# Mutating a nanobody against an actinomycete alkylhydroperoxidase

The nanobody covers a surface of alkylhydroperoxidase, from Actinomycetes, that is made of helices and a loop near the C-terminus. The helices mix charged and hydrophobic side chains and face the three CDR loops, while the target's loop lies against CDR3 and part of the framework.

Target sequence: MSRLNIAEAAPASYQALIRSQRAVHDSPLDNALCELVKIRVSQLNGCLFCIDMHTTQARRDGESEQRLHHLAAWHESPLYDERERAALAYAEAVTRCENVGDAQWADLRARFPAEEELGHLVLQVALINALNRLAVPLRTEPLLGSPMA

Starting nanobody: EVQLLESGGGLVQPGGSLRLSCAASGFKFKYAAMSWVRQAPGKGPEWVSGILGFESDTYYARSVEGRFTISRDNSKNTLYLQMNSLRAEDTAVYYCAKVRNWQAPDKPHGIEHRGQGTLVTVSS

Predicted starting complex, target first:
Amino acid sequence: MSRLNIAEAAPASYQALIRSQRAVHDSPLDNALCELVKIRVSQLNGCLFCIDMHTTQARRDGESEQRLHHLAAWHESPLYDERERAALAYAEAVTRCENVGDAQWADLRARFPAEEELGHLVLQVALINALNRLAVPLRTEPLLGSPMA
Amino acid sequence: EVQLLESGGGLVQPGGSLRLSCAASGFKFKYAAMSWVRQAPGKGPEWVSGILGFESDTYYARSVEGRFTISRDNSKNTLYLQMNSLRAEDTAVYYCAKVRNWQAPDKPHGIEHRGQGTLVTVSS
């Protein structure tokens, strides 16, 4: 049971976060890559609601079960390309509050040379962390099913 | 208890118009994101349109953009879908849905509740 309905308690601020996430969804940044980033960050933050939602979304969008299963140990898996690996490494460093050093930043920038894509990746990592930090302490429950499934 | 009751479906010729309504109860309607989802016979569900709670930003699938208009009347707890320039491929059961997550509004997996649906048939 949720501790607080954030959409009712702080509607303007909450809607601004949702609108920002929608802008990333509508951006040139690849949505399949964003789903991997959102899942991995949600794993690190222990957000069951977000893990459930984004793994379901990724599967419906054609993501392989094997890539989803490997994601928690992506370093060891050959199933991710260099852009995906750079994005995941960045997302982990930010989520763990680690320094993103100049060498790592240079590698990320090389993999995302279009500034619009890079900017939306940076925002995606920040946004999913914020959404996890709402859902976890508020005990937002996963749907575990949909009446439209 | 959440209840959603759709109405306004029917038989219409191509190029025609219909307005669907959805009476909502059992939750604070003005704060809820809502959507219309349709399902043609033998096909999976297809998101049609969504509207956010509070500030009521609207979103449309490409297949209906420019032809359909979603709206809400928070004072009557009612969601609407105005459908213009109807085509045969718009034939489906249309469901009113309460949505928990808007991060991927073009997929129905974020739907918490839906109604029983209202049938729209577009045929010559």

Residues are numbered sequentially along each chain, not by an antibody scheme. All structures and effects on binding described here are computed predictions, not measurements. Each mutant is built from, and compared with, the best design so far, called the parent.

1. The Gly53Tyr + Asn101Leu + His113Phe mutant, set against the parent, is predicted to be a weaker binder. Tyr53 adds packing on target Pro11 and Ala12, Leu101 settles against target Ala7, Tyr14 and Phe49, and Phe113 finds no lasting partner. However, the nanobody shifts, and its Lys28 gives up a salt bridge to target Glu8 while its Lys98 gains one. The rearrangement may cost more than the new packing returns. The parent stays.

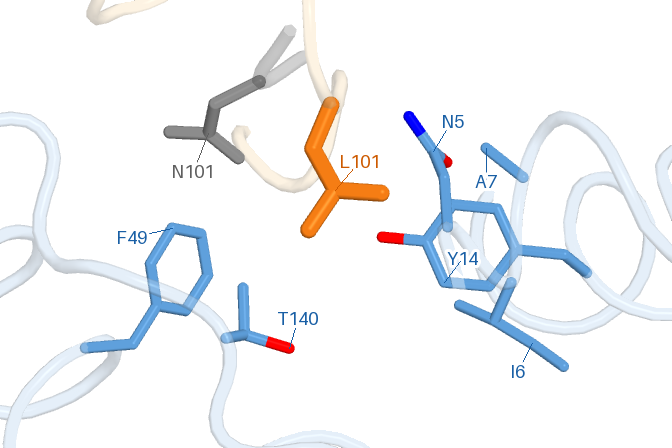
Asn101Leu near target Ala7, Tyr14 and Phe49, with the old binder laid onto the new pose, the old side chain gray, the new one orange and target residues blue. The close-ups each come from a single predicted structure, whose polar contacts are dashed; the text counts only contacts that most of the models share.

2. Relative to the parent, Pro105Asp + Asp106Glu + Pro108Ala is expected to bind about the same. In CDR3, Asp105 forms a salt bridge with target Arg22, but Glu106 only grazes target Gln57, and position 108 loses its backbone hydrogen bond to target Ser146. Gains and losses may cancel, and the mutations are not kept.

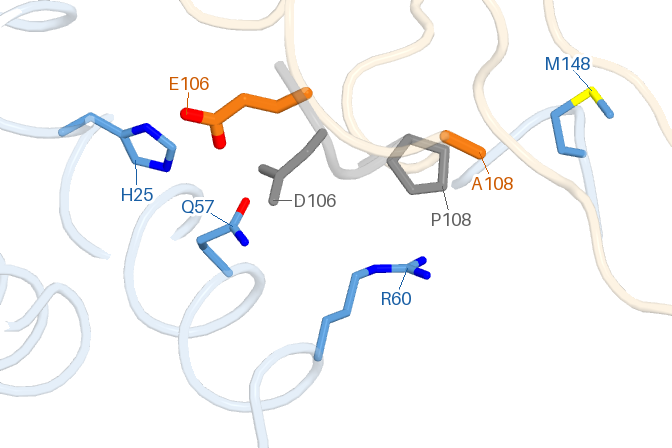
Pro108Ala and Asp106Glu with target His25, Gln57, Arg60 and Met148.

3. The binder receives Phe54Tyr + Trp102Leu + Pro105Val, and the predicted outcome is an improvement. In CDR3, the bulky Trp102 hardly reaches target Ile18, whereas Leu102 nestles among target Ala7, Tyr14, Gln15 and Ile18. Tyr54 preserves the CDR2 packing on target Pro11 and Ala12, and Val105 makes no stable contact. A better hydrophobic fit for leucine is a plausible cause, though the three effects cannot be separated here. This mutant becomes the parent.

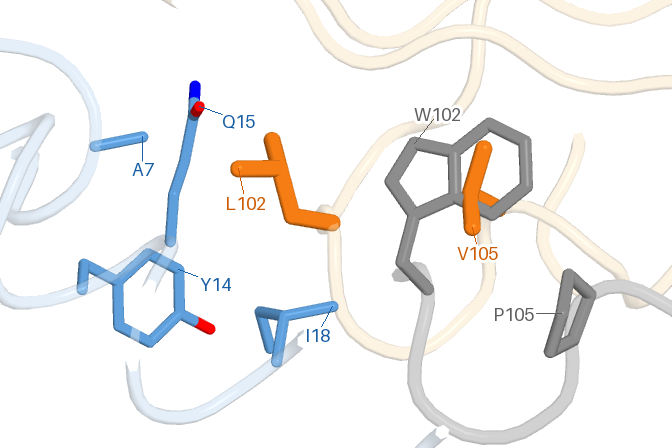
Trp102Leu and Pro105Val with target Ala7, Tyr14, Gln15 and Ile18, the old binder superimposed on the new pose.

4. The Asn101Asp + Lys107Ser + His109Asp mutant is modelled as a stronger binder than the parent. His109 hydrogen-bonds to the backbone of target Met53; Asp109 instead forms a salt bridge with target Arg60, still resting on target Thr56. Asp101 keeps the asparagine's hydrogen bond to target Tyr14 and its packing on Phe49, while Ser107 gives up the lysine's packing on target Met53 and Gln57. A more acidic CDR3 may suit the neighbourhood of that arginine. All three mutations are carried forward.

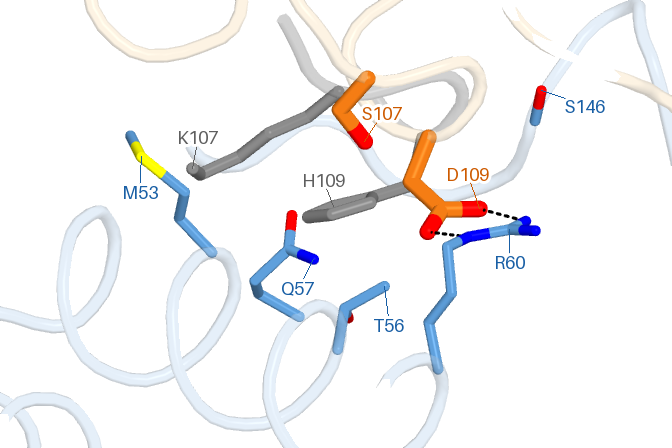
His109Asp and Lys107Ser beside target Met53, Thr56, Gln57 and Arg60.

5. Relative to the parent, Tyr54Asp + Tyr59Phe + Ser107Asp is predicted to bind worse. Asp107 gains a salt bridge to target Arg60, and Phe59 lies on target Arg22 as the tyrosine does. Asp54, however, loses the ring's packing on target Pro11, Ala12 and Gln15, and binder Glu55 loses its bonds to target Gln15 and Arg19. The damage in CDR2 seems to outweigh the added charge pair, and the parent is retained.

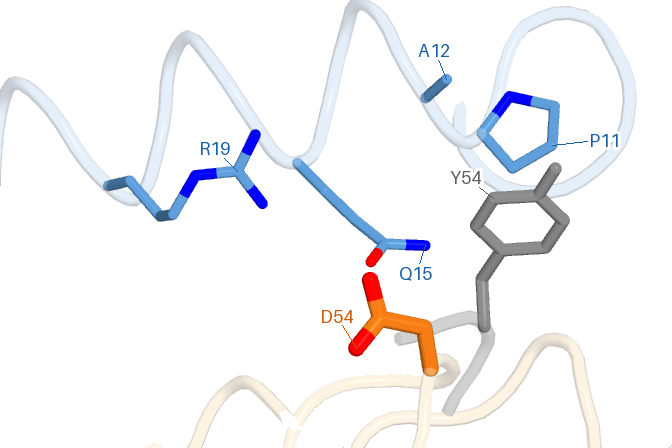
Tyr54Asp with target Pro11, Ala12, Gln15 and Arg19.

6. A single mutation, Gly110Ala, is made in CDR3, and computed binding is essentially unchanged. Glycine and alanine both only brush target Leu143, so the extra methyl group appears to have little to do. Nearby gains, including a backbone hydrogen bond from binder Ile111 to target Ser146, bring no clear benefit. Gly110 stays.

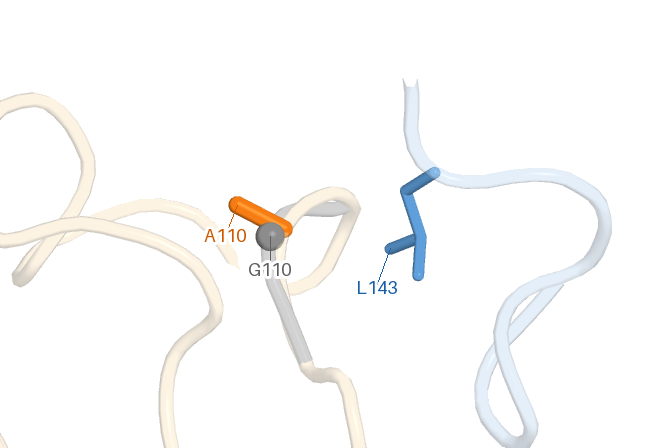
Gly110Ala next to target Leu143.

7. The Lys28Thr + Arg100Phe + Asp101His mutant, set against the parent, is a weaker binder in the prediction. Thr28 in CDR1 loses the salt bridge to target Glu8. In CDR3, Phe100 trades a hydrogen bond to the backbone of target Glu141 for packing on target Phe49 and Leu143, while His101 keeps the aspartate's contacts. The hydrophobic gain may not repay the lost polar bonds, and the parent stands.

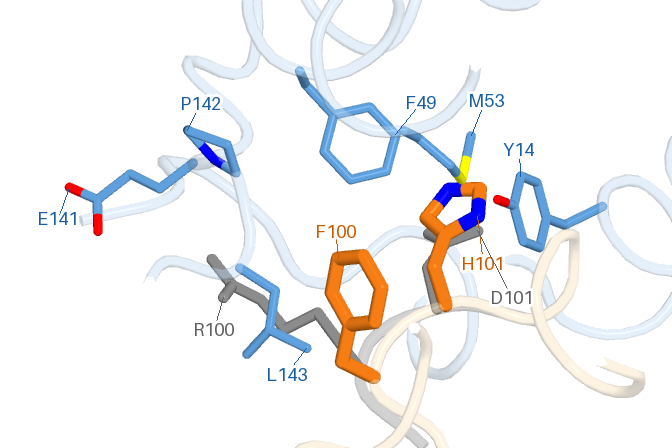
Arg100Phe and Asp101His among target Tyr14, Phe49, Glu141 and Leu143.

8. Compared with the parent, Lys28His is expected to bind about equally well. The lysine's salt bridge with target Glu8 gives way to a hydrogen bond and packing on the same residue. This suggests that a polar contact can stand in for a full charge pair here. The mutation is not adopted.

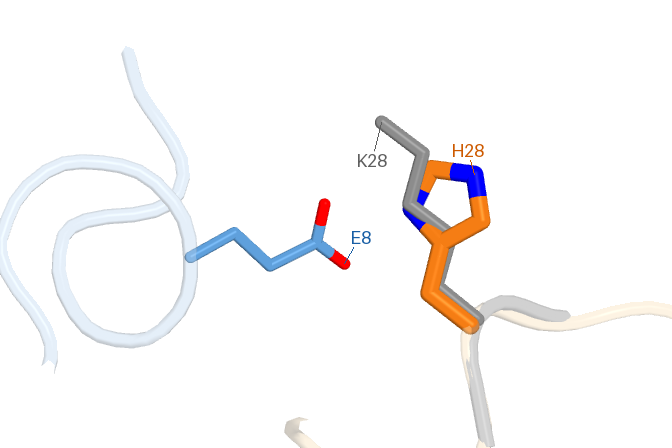
Lys28His facing target Glu8.

9. The same position takes Lys28Arg, and the predicted outcome is no real change. Arginine keeps the positive charge and the salt bridge to target Glu8, and adds some packing there. The glutamate seems to accept any of these three partners, and the parent keeps its lysine.

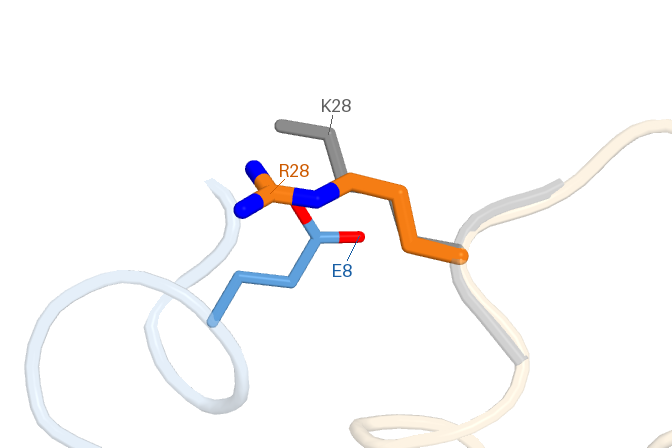
Lys28Arg facing target Glu8.

10. The Tyr31Phe + Gly53Asn + Asp109Phe mutant is computed to be a weaker binder than the parent. Phe109 lies against target Thr56 and Arg60 but cannot form the aspartate's salt bridge. In CDR1, Phe31 holds on to target Glu8 but loses target Pro11, and Asn53 in CDR2 makes only glancing contacts. The missing charge pair is a likely contributor, although the other mutations may share the cost. None is kept.

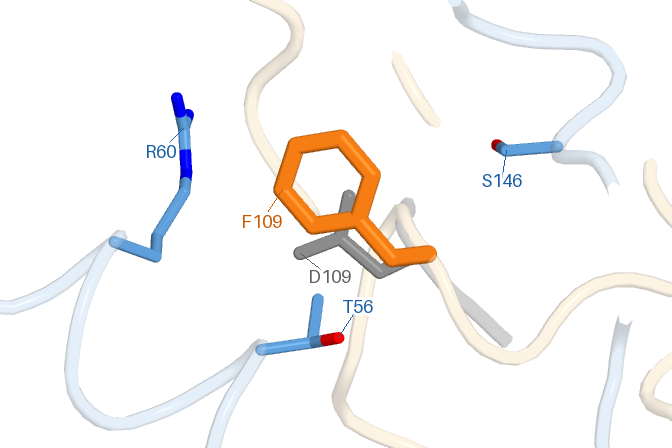
Asp109Phe with target Thr56, Arg60 and Ser146.

11. Relative to the parent, Leu102Val is predicted to bind less well. Valine, one carbon smaller, still meets target Tyr14 and Ile18 but no longer packs against Gln15, and binder Gln103 loses a hydrogen bond to target Tyr14. This mutation is made alone, so it shows that position 102 matters in the model. Leucine appears to have the reach this patch needs, and it stays.

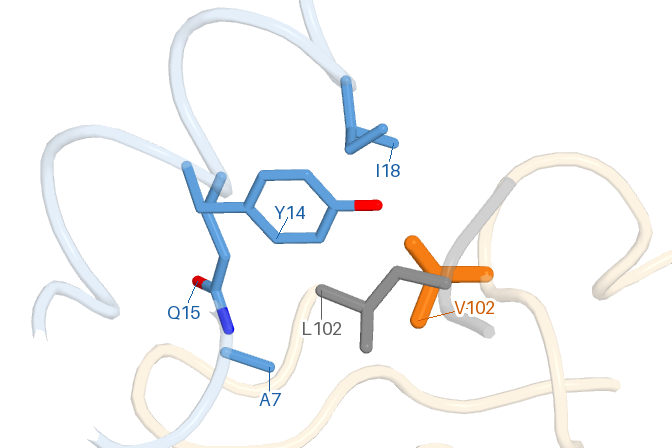
Leu102Val among target Ala7, Tyr14, Gln15 and Ile18.

12. The binder receives Asp57Glu + Asp101Ser + Asp106Gly, and modelled binding declines. Glu57 preserves the CDR2 salt bridge to target Arg19. Ser101 still touches target Phe49 but loses the hydrogen bond to target Tyr14, and Gly106 gives up a salt bridge to target Arg22. Either loss in CDR3 could account for the result, and the parent is unchanged.

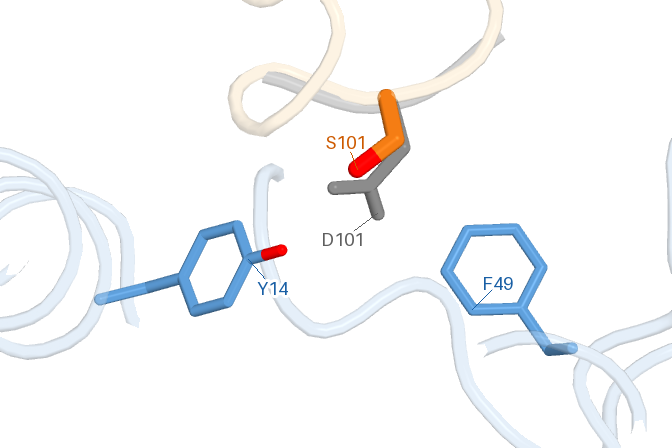
Asp101Ser beside target Tyr14 and Phe49.

13. The Ile111Met mutant, set against the parent, is predicted to be a far weaker binder. This CDR3 residue keeps its packing on target Pro147 and adds Met148, but binder Val37 loses its own contact with that target methionine. Binder Arg114 loses its hydrogen bond to the backbone of target Pro147, and binder Arg100 switches from the backbone of target Glu141 to Pro142. The longer side chain may unsettle the target's loop, though the contacts do not fully explain so large a drop. Ile111 stays.

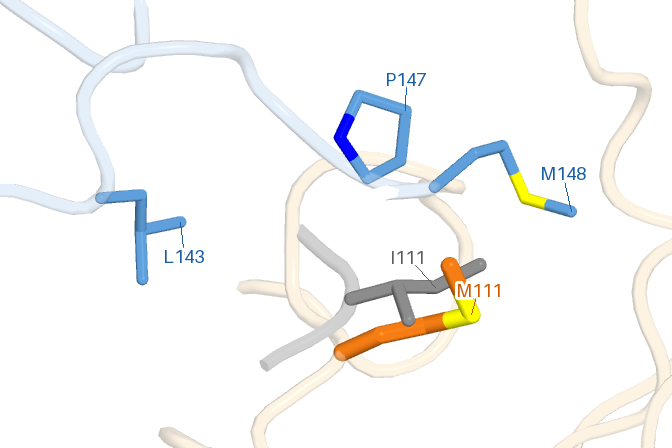
Ile111Met with target Leu143, Pro147 and Met148.

14. Relative to the parent, Pro108Ile is expected to bind better. Proline at this CDR3 position rests only on target Arg60, while isoleucine also reaches target Met148 and makes a backbone hydrogen bond to target Ser146. Binder Ile111 bonds to that serine too, although some contacts with target Pro147 are lost. Replacing proline frees a backbone NH and offers a larger hydrophobic side chain, and either may help. This mutant becomes the parent.

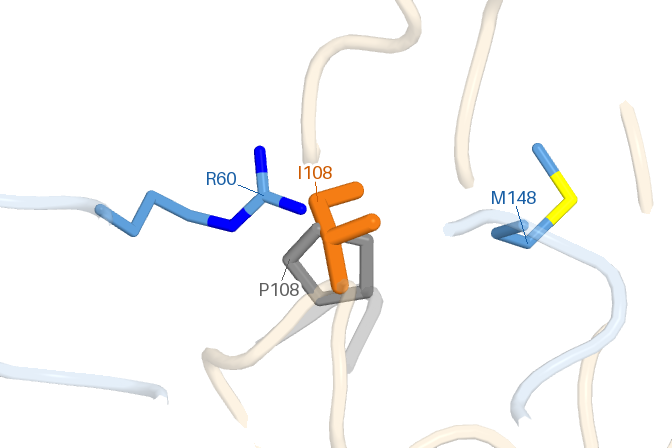
Pro108Ile with target Arg60 and Met148.

15. The mutation Gln103Ala is made in CDR3, and the computed outcome is a decline in binding. Glutamine spans target Ile18, Met53 and Leu131, whereas alanine reaches only Met53, and binder Leu102 also loses its packing on target Ile18. Although polar, glutamine seems to be useful here for the space it fills. The parent is kept.

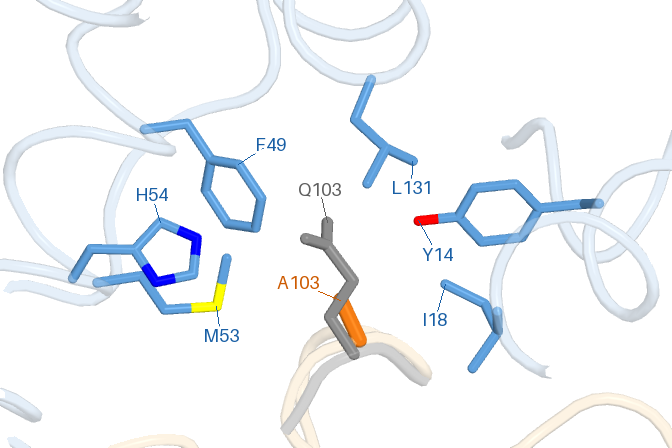
Gln103Ala among target Tyr14, Ile18, Met53 and Leu131.

The best design is mutant 14, which carries Phe54Tyr + Asn101Asp + Trp102Leu + Pro105Val + Lys107Ser + Pro108Ile + His109Asp. It is predicted to bind far better than the starting nanobody, and its interface is modelled with confidence.

Final sequence: EVQLLESGGGLVQPGGSLRLSCAASGFKFKYAAMSWVRQAPGKGPEWVSGILGYESDTYYARSVEGRFTISRDNSKNTLYLQMNSLRAEDTAVYYCAKVRDLQAVDSIDGIEHRGQGTLVTVSS

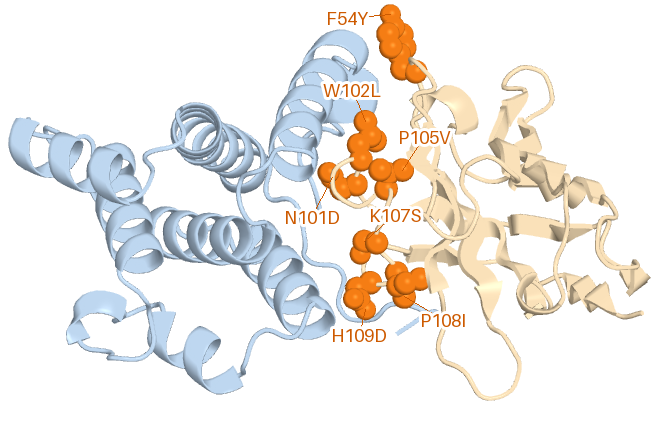
The whole final complex, with the target pale blue, the binder pale orange and the side chains that differ from the start as orange spheres.

Against this target, the predictions favor a CDR3 whose side chains fit the hydrophobic patches closely. Single mutations give the firmest evidence: leucine over valine at binder position 102, against target Tyr14 and Ile18; glutamine over alanine at 103, reaching target Met53 and Leu131; and isoleucine at both 108 and 111, along the target's C-terminal loop. There, the binder's framework residues Val37, Pro45, Tyr95 and Arg114 also surround target Met148.

Around this core, the predictions favor complementary polar groups, though the evidence comes mostly from combined mutations. Acidic binder residues at 55 and 57 pair with target Arg19, at 106 with Arg22 and at 109 with Arg60. Binder Asp101 hydrogen-bonds to target Tyr14, and binder Arg100 to the backbone of target Glu141. An aromatic ring at binder position 54 covers target Pro11 and Ala12, and lysine, arginine or histidine at 28 serves target Glu8 about equally.

The predictions argue most strongly against methionine at binder position 111, and also against shortening Leu102 or Gln103. Combinations that remove the ring at 54, enlarge Gly53 or strip CDR3 of its bonds to target Tyr14, Arg22, Arg60 or Glu141 also fare worse in the model, even when they add contacts elsewhere.